The target is an RNA-binding protein from Ectothiorhodospira marina, or possibly one domain of it. The site spans a leucine-rich helix, a second helix bearing acidic and polar side chains, and a neighbouring strand, with basic residues around the edges.

Target sequence: MTVQDTLTRYASGDSYLRVEVRALKLRGLFILVGTLLATMPTPQQIKHLRALAHDKKPVVSLGRHGLTDAVLEELDIALNHHELIKVKVGVGDRELRDQVVTQMCERSGAALVQRIGNIAILFRRNPEKPVVKLP

The starting design is a helical minibinder of 66 residues: PSRSEEEQMPRDLKEIGSLMMIGNVYKVLSYDAAEGGDPEVARKRRQMAEKYLRKALQAVKNYLDN

Structure prediction before any mutation:
Amino acid sequence: MTVQDTLTRYASGDSYLRVEVRALKLRGLFILVGTLLATMPTPQQIKHLRALAHDKKPVVSLGRHGLTDAVLEELDIALNHHELIKVKVGVGDRELRDQVVTQMCERSGAALVQRIGNIAILFRRNPEKPVVKLP
Amino acid sequence: PSRSEEEQMPRDLKEIGSLMMIGNVYKVLSYDAAEGGDPEVARKRRQMAEKYLRKALQAVKNYLDN
């Protein structure tokens, strides 16, 4: 094996491994995007969900301690039962409430349907026992 | 995709997913503010959505390059 052959193998071997690793990483990204798209309602579905939620009462309220593990468990139970819920977010100023709402959706896996004052309307499909019909 | 691949999601992918989710929430908040007649709040929330989208794209680049 010559010096030239060694340099060629080094460059080729590294690029071949990078191609395989990049393909695996792209598969992971594709699965992630597919999961996010499956959990996010379309604009037509959001309009439908907003109409369904209009007369609902809040079933979860955030207190002064914000988004605790206990609140997240309560959210998970409520979302599994109802799929579509109102949450009262009576914390802080507008920007803090925005941050809490984003954390709530991120950590619960629920989509934000609407935000009205101190109320956030959340949706999370329960494929084991679907309750809400979507167009 | 198999459920074992989803259960073994790396922390880098979780970060990308979190950034994208946060951006989407700000986008919905921006639309609600615009419909409620508060264009300044809508603009600020849109700027936050754009910020998190840029963070997500940088995280994708870092993930693919490393």

All structures and outcomes here are computed rather than measured, so read each effect on binding as a prediction.

At the start, the binder's second helix runs across the site, from target Leu29, Leu32 and Leu36 past Glu106, Thr102 and Asp98 to the strand at Leu112 and Arg115. The end of its third helix rests by target Arg22, Lys25 and Leu29. Each trial mutates the best design so far, called the reference, and is compared with it. Mutations are carried forward only when a trial produces a new reference.

Trial 1 combines p.Pro1Gln, p.Leu29Phe and p.Tyr63Leu, and predicted binding is weaker. Binder Phe29 lies against target Asp98, Leu112 and Arg115, as the leucine did, and position 1 has no lasting contact in either form. Binder Tyr63 had packed against target Lys25 and made a backbone hydrogen bond to it, whereas Leu63 only grazes target Leu29. That loss is a plausible cause, although the whole binder also shifts.

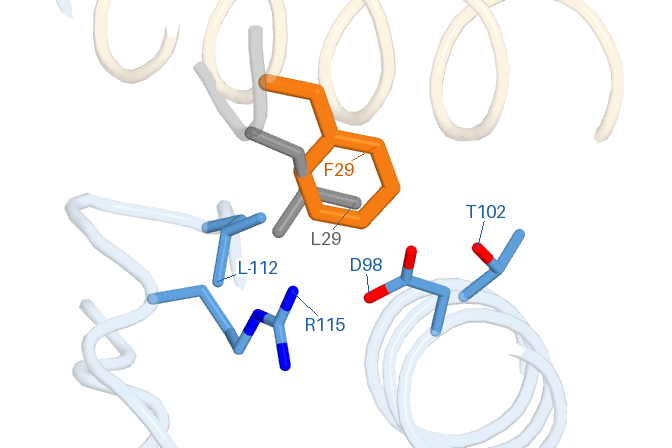
Binder p.Leu29Phe, with the old side chain in gray, the new one in orange, and target Asp98, Thr102, Leu112 and Arg115 in blue. Dashes in these pictures mark polar contacts in a single prediction; the description keeps to bonds found in a majority of the models.

In trial 2, p.Tyr26Phe, p.Leu29Glu and p.Tyr63Trp are predicted to weaken binding greatly. Binder Trp63 keeps hold of target Lys25, but Phe26 loses the tyrosine's contacts with target Asp98 and Thr102, and the pose moves. Binder Glu29 forms a salt bridge with target Arg115 while sitting close to Asp98. Trading hydrophobic packing for a carboxylate beside another carboxylate probably costs more than the bridge returns.

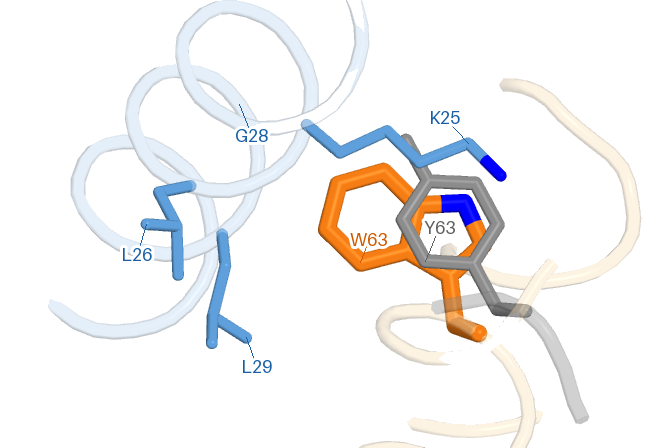
Binder p.Tyr63Trp beside target Lys25, Leu26, Gly28 and Leu29.

With p.Val41Leu and p.Tyr63Glu in trial 3, the modelled interface deteriorates. Both positions loosen, binder Leu41 from target Arg94 and binder Glu63 from target Lys25, and binder Asn66 loses its backbone hydrogen bond to that lysine. A glutamate near a lysine looks attractive, yet no salt bridge appears to replace the packing of the ring.

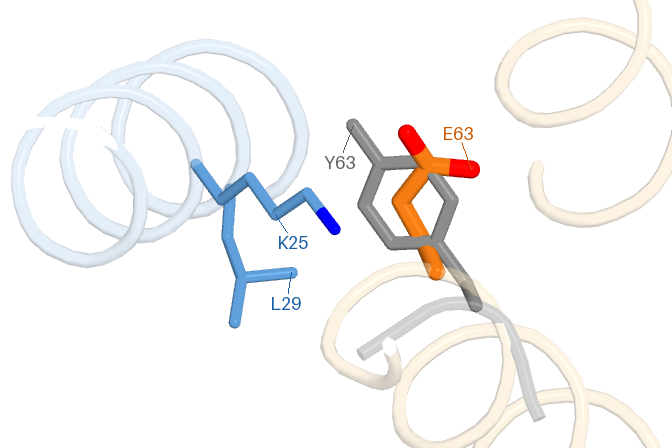
Binder p.Tyr63Glu with target Lys25 and Leu29.

Trial 4 introduces p.Pro1Ser and p.Val60Ala, which are predicted to impair binding. Binder position 1 remains unengaged. Binder Val60 had rested on target Leu29, which the shorter alanine only brushes. The binder shifts, and its Leu13 and Ile16 lose contacts along the same target helix, suggesting that the valine's bulk helps seat this hydrophobic cluster.

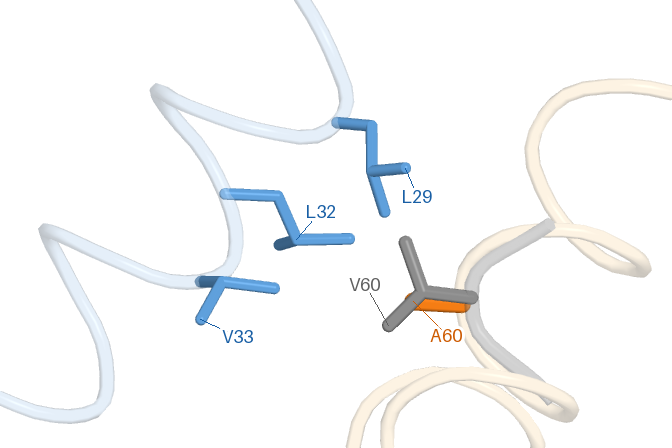
Binder p.Val60Ala near target Leu29, Leu32 and Val33, with the old binder laid onto the new pose.

Trial 5 pairs p.Ile16Glu with p.Val28Met, and the modelled interaction gets weaker. Binder Ile16 had covered target Leu29 and Leu32, a greasy surface ill suited to a charge, and Glu16 hardly reaches it. Binder Met28 skims several residues without reproducing the valine's packing against target Leu112. Either mutation could be responsible.

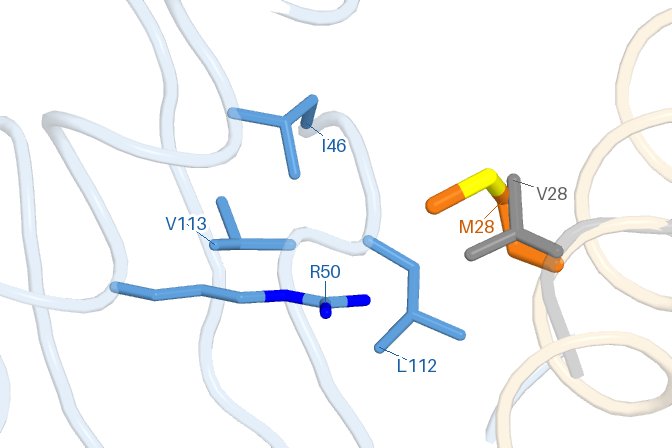
Binder p.Val28Met among target Ile46, Arg50, Leu112 and Val113, with the old binder laid onto the new pose.

In trial 6, p.Glu5Asp and p.Asp65Glu leave predicted binding about the same. Binder position 5 has no stable partner before or after. Binder Glu65 gives up the aspartate's salt bridge to target Arg22, so that bridge seems to contribute little, as is common for ion pairs exposed to water. The starting design remains the reference.

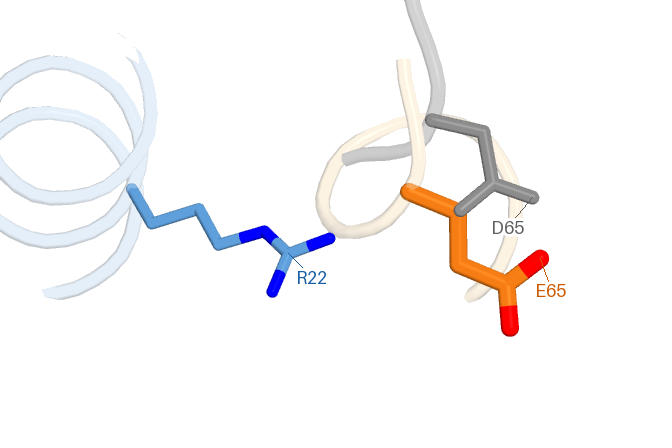
Binder p.Asp65Glu and target Arg22.

Trial 7 brings p.Glu5Lys, p.Ser18Ala and p.Ile22Leu, with little change in predicted binding. Binder Ala18 cannot make the serine's hydrogen bond to target Glu106, Leu22 touches that glutamate but no longer target Thr102, and Lys5 finds no partner. As the pose shifts, binder Asp32 exchanges its salt bridge with target Arg50 for one with Arg94. Gains may offset losses here, and the mutations are not kept.

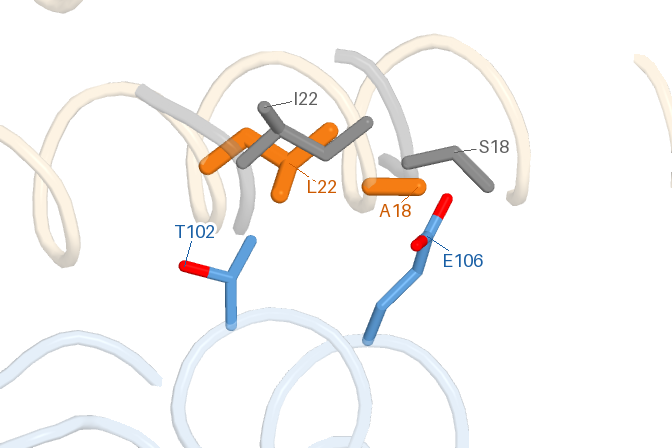
Binder p.Ile22Leu and p.Ser18Ala by target Thr102 and Glu106, with the old binder laid onto the new pose.

Trial 8 introduces p.Met20Phe and p.Gly23Met, and predicted binding is stronger. Binder Phe20 sits on target Leu36 as the methionine did, and Met23 makes no lasting contact, so the contacts explain little. A rigid ring may cover the leucine better, and replacing glycine may steady the binder's helix, but the trial cannot separate these ideas. Both mutations enter the new reference.

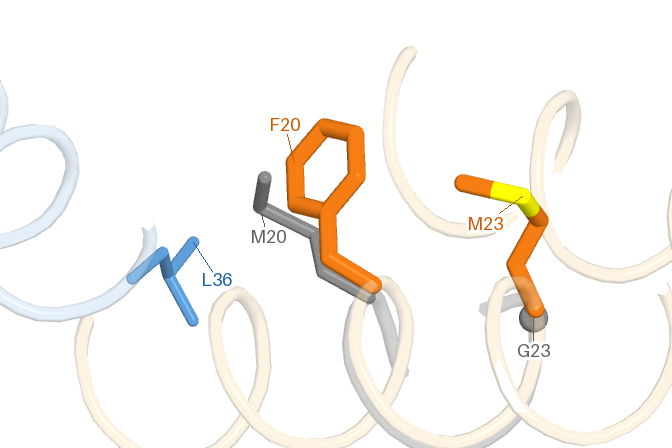
Binder p.Met20Phe and p.Gly23Met with target Leu36.

In trial 9, p.Gly17Leu and p.Ser18Tyr are predicted to weaken binding. Binder Leu17 adds packing against target Leu32, Thr35 and Leu36, while Tyr18 stays on target Glu106 but loses the hydrogen bond. Farther away, binder Leu13 parts from target Leu29, and binder Tyr26 from target Thr102. Extra bulk at one point may keep the rest of the helix from lying close.

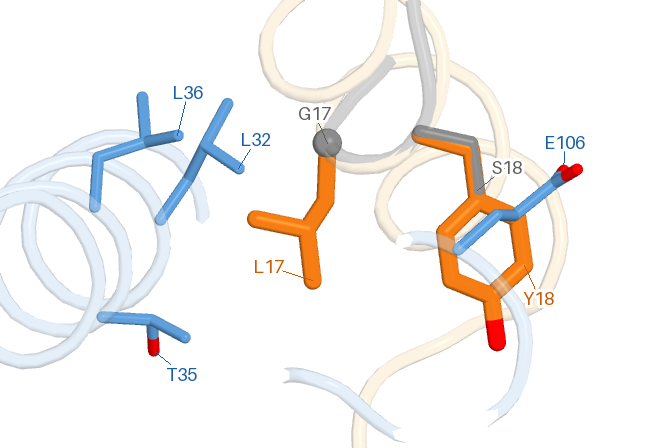
Binder p.Gly17Leu and p.Ser18Tyr facing target Leu32, Thr35, Leu36 and Glu106.

Trial 10 makes p.Gly17Tyr and p.Asp65Gln, and the modelled interface deteriorates. Binder position 65 has no stable contact in either design. Binder Tyr17 reaches target Met40, and the pose shifts, giving binder Phe20 new partners but pulling Leu13 and Ile16 off their old ones. Together with trial 9, this suggests that position 17 has little room for a large side chain.

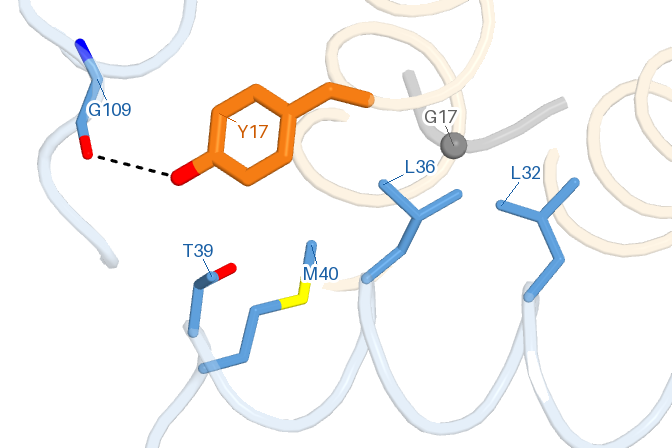
Binder p.Gly17Tyr among target Leu32, Leu36, Thr39, Met40 and Gly109.

With p.Ser18Tyr, p.Val28Tyr and p.Leu64Trp in trial 11, predicted binding is far weaker. In the reference, binder Ser18 bonds to target Glu106, Val28 meets target Leu112, and Leu64 nestles against target Leu26 and Leu29. The variant cannot be placed reliably on the target, so its contacts are unknown. Crowding by the large rings is a reasonable guess.

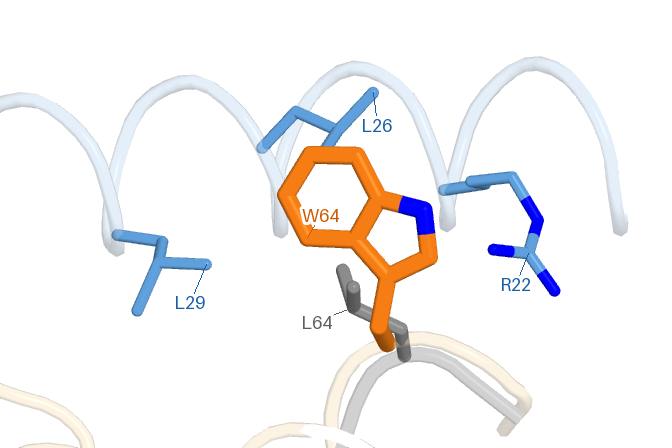
Binder p.Leu64Trp near target Arg22, Leu26 and Leu29, with the variant laid onto the earlier design's pose.

Trial 12 combines p.Leu64Met and p.Asp65Glu, and the modelled interaction gets weaker. Binder Met64 retains target Leu29 but loses both Leu26 and the backbone hydrogen bond to Arg22, and the binder settles differently. Since p.Asp65Glu was tolerated in trial 6, the likelier cause is the exchange of branched leucine for flexible methionine.

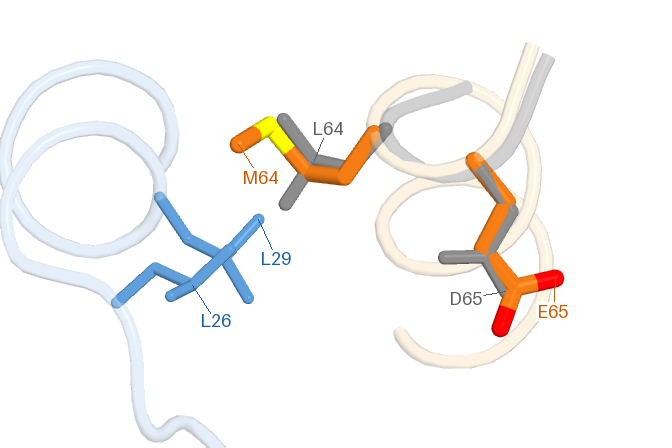
Binder p.Leu64Met and p.Asp65Glu by target Leu26 and Leu29, with the old binder laid onto the new pose.

Trial 13 makes p.Val25Ala and p.Val41Thr, and the modelled interface improves. Although smaller, binder Ala25 still touches target Thr102, Cys105 and Leu112, which may let the helix sit more comfortably. Binder Thr41, similar to valine in shape, brings a hydroxyl and now hydrogen bonds to target Arg94. Binder Met21 also gains packing against target Leu36, Thr39 and Glu106. Neither mutation is tested alone, and both pass into the reference.

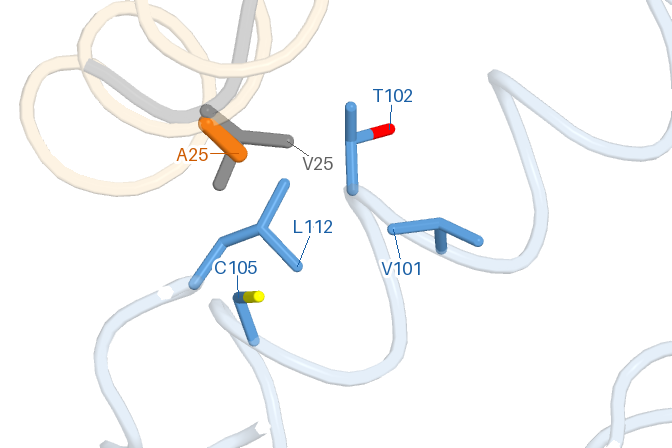
Binder p.Val25Ala against target Val101, Thr102, Cys105 and Leu112.

In trial 14, p.Glu6Leu, p.Ala25Gly and p.Tyr26Trp are predicted to impair binding. Binder Leu6 finds no regular partner, while Trp26 spreads over target Asp98, Leu112 and Arg115 and hydrogen bonds to Thr102. Binder Gly25, however, loses nearly all of the alanine's packing. Glycine can both leave a gap and loosen a helix, making it the leading suspect.

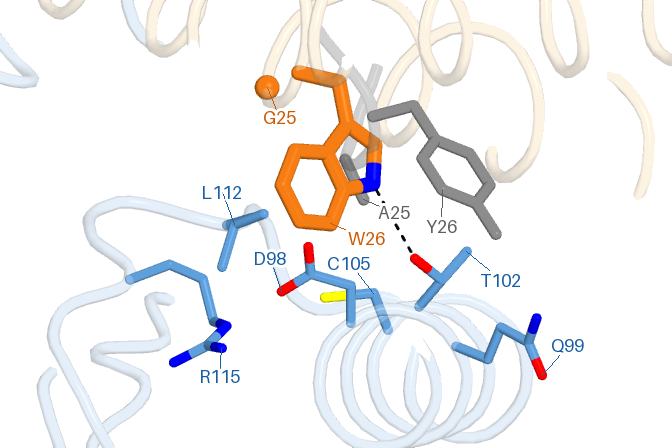
Binder p.Tyr26Trp and p.Ala25Gly with target Asp98, Thr102, Cys105, Leu112 and Arg115.

Trial 15 pairs p.Arg45Ser with p.Tyr63Phe, and the modelled interaction is essentially unchanged. Removing binder Arg45 sacrifices a salt bridge to target Asp98 but also takes a positive charge away from target Arg94 and Arg115, effects that may cancel. Binder Phe63 preserves the packing and backbone hydrogen bond with target Lys25, suggesting that the tyrosine's ring matters more than its hydroxyl. The reference stays as it is.

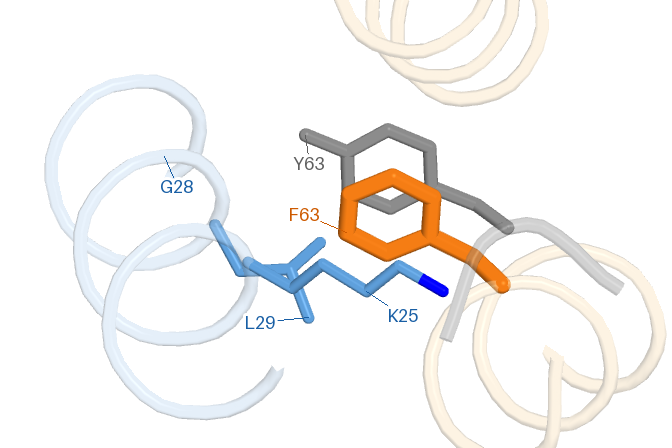
Binder p.Tyr63Phe beside target Lys25, Gly28 and Leu29.

Trial 16 introduces p.Ala25Gln and p.Asp65Ser, which are predicted to weaken binding sharply. No dependable model of the complex emerges, leaving only the old contacts as a guide. Binder Asp65 had merely brushed target Arg22, whereas Ala25 fitted against target Thr102, Cys105 and Leu112. A long, polar glutamine probably cannot be housed in that space.

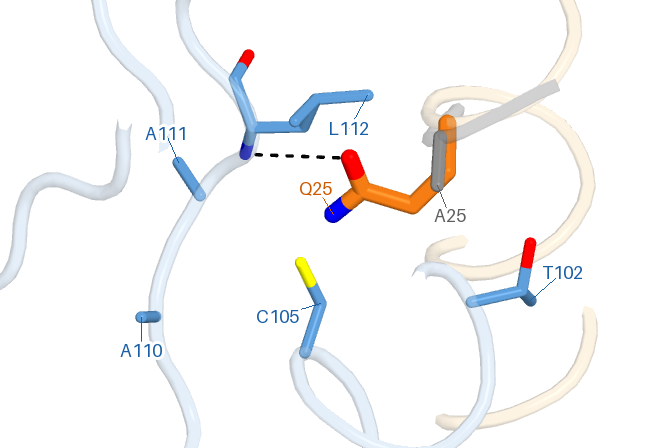
Binder p.Ala25Gln with target Thr102, Cys105, Ala110, Ala111 and Leu112.

In trial 17, p.Glu6Leu, p.Ile22Tyr and p.Tyr26Trp are predicted to strengthen binding. Where binder Ile22 met only target Glu106, Tyr22 lies along Thr102, Gln103 and Glu106. Binder Trp26 covers target Asp98 as well as Thr102, and Leu6 lightly touches target Leu32. Broad rings with polar groups plausibly suit this polar helix face. Trial 14 shared p.Glu6Leu and p.Tyr26Trp, so the difference between the two lies in keeping Ala25, adding Tyr22, or both. This variant becomes the reference.

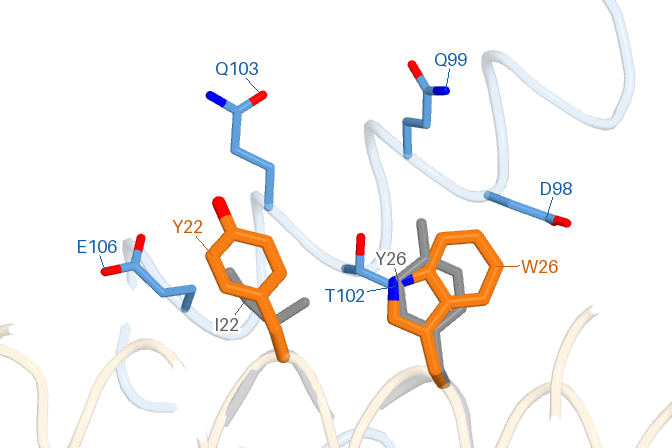
Binder p.Ile22Tyr and p.Tyr26Trp along target Asp98, Gln99, Thr102, Gln103 and Glu106.

Trial 18 combines p.Ser2Gln and p.Tyr63Glu, and predicted binding is weaker. Binder Gln2 gains a hydrogen bond to target Asn126, but Glu63 forfeits the tyrosine's packing and hydrogen bonds with target Lys25. Next to it, binder Leu64 loses its backbone bond to target Arg22. As in trial 3, an opposite charge seems a poor substitute for a ring against this lysine.

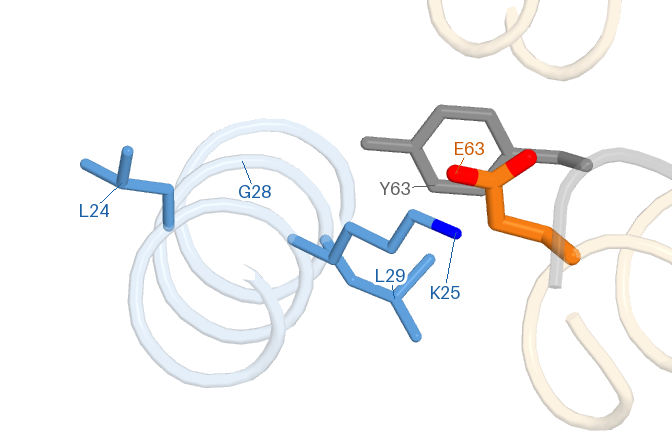
Binder p.Tyr63Glu near target Leu24, Lys25, Gly28 and Leu29.

The best design overall is that of trial 17, whose predicted binding is far stronger than the starting design's and whose interface is modelled with confidence. It carries p.Glu6Leu, p.Met20Phe, p.Ile22Tyr, p.Gly23Met, p.Val25Ala, p.Tyr26Trp and p.Val41Thr.

Final sequence: PSRSELEQMPRDLKEIGSLFMYMNAWKVLSYDAAEGGDPETARKRRQMAEKYLRKALQAVKNYLDN

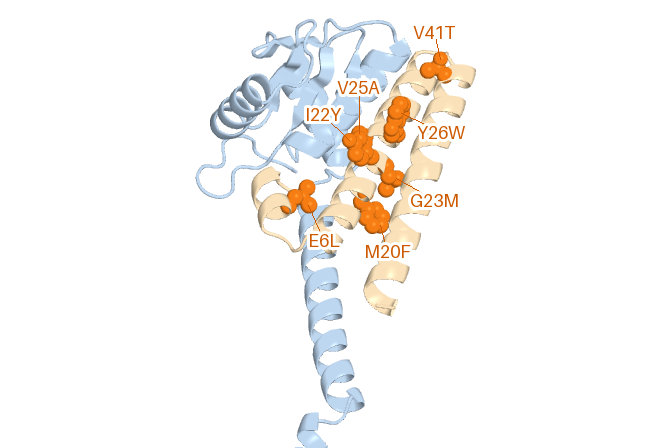
The whole final complex, with the target in pale blue, the binder in pale orange, and side chains that differ from the start as orange spheres.

Because every trial changes several residues, the preferences of single positions are inferences. Against the target's leucine-rich helix, the predictions favor a hydrophobic surface built from binder Leu13, Ile16, Phe20, Met21, Val60 and Leu64, with a small residue at binder position 17. Binder position 63 does best with tyrosine or phenylalanine lying against target Lys25.

Against the target's polar helix, they favor binder Tyr22 and Trp26 flanking a compact Ala25, which faces target Thr102 and Cys105. Toward the strand, they favor medium-sized hydrophobic residues, binder Val28 and Leu29, over target Leu112. Acidic residues suit the basic rim, where binder Asp32 and Glu35 pair with target Arg50 and binder Asp38 with target Arg94, although individual salt bridges appear replaceable. The hydrogen bond from binder Thr41 does not persist in the final model.

The predictions argue against glutamate in place of packing residues at binder positions 16, 29 and 63, against added bulk at 17, and against shortening Val60 or exchanging Leu64 for methionine. Large rings at 18, 28 and 64 fare badly together. At binder position 25 they favor a narrow range of size, with enough side chain to touch the target, which glycine lacks, and well short of a glutamine.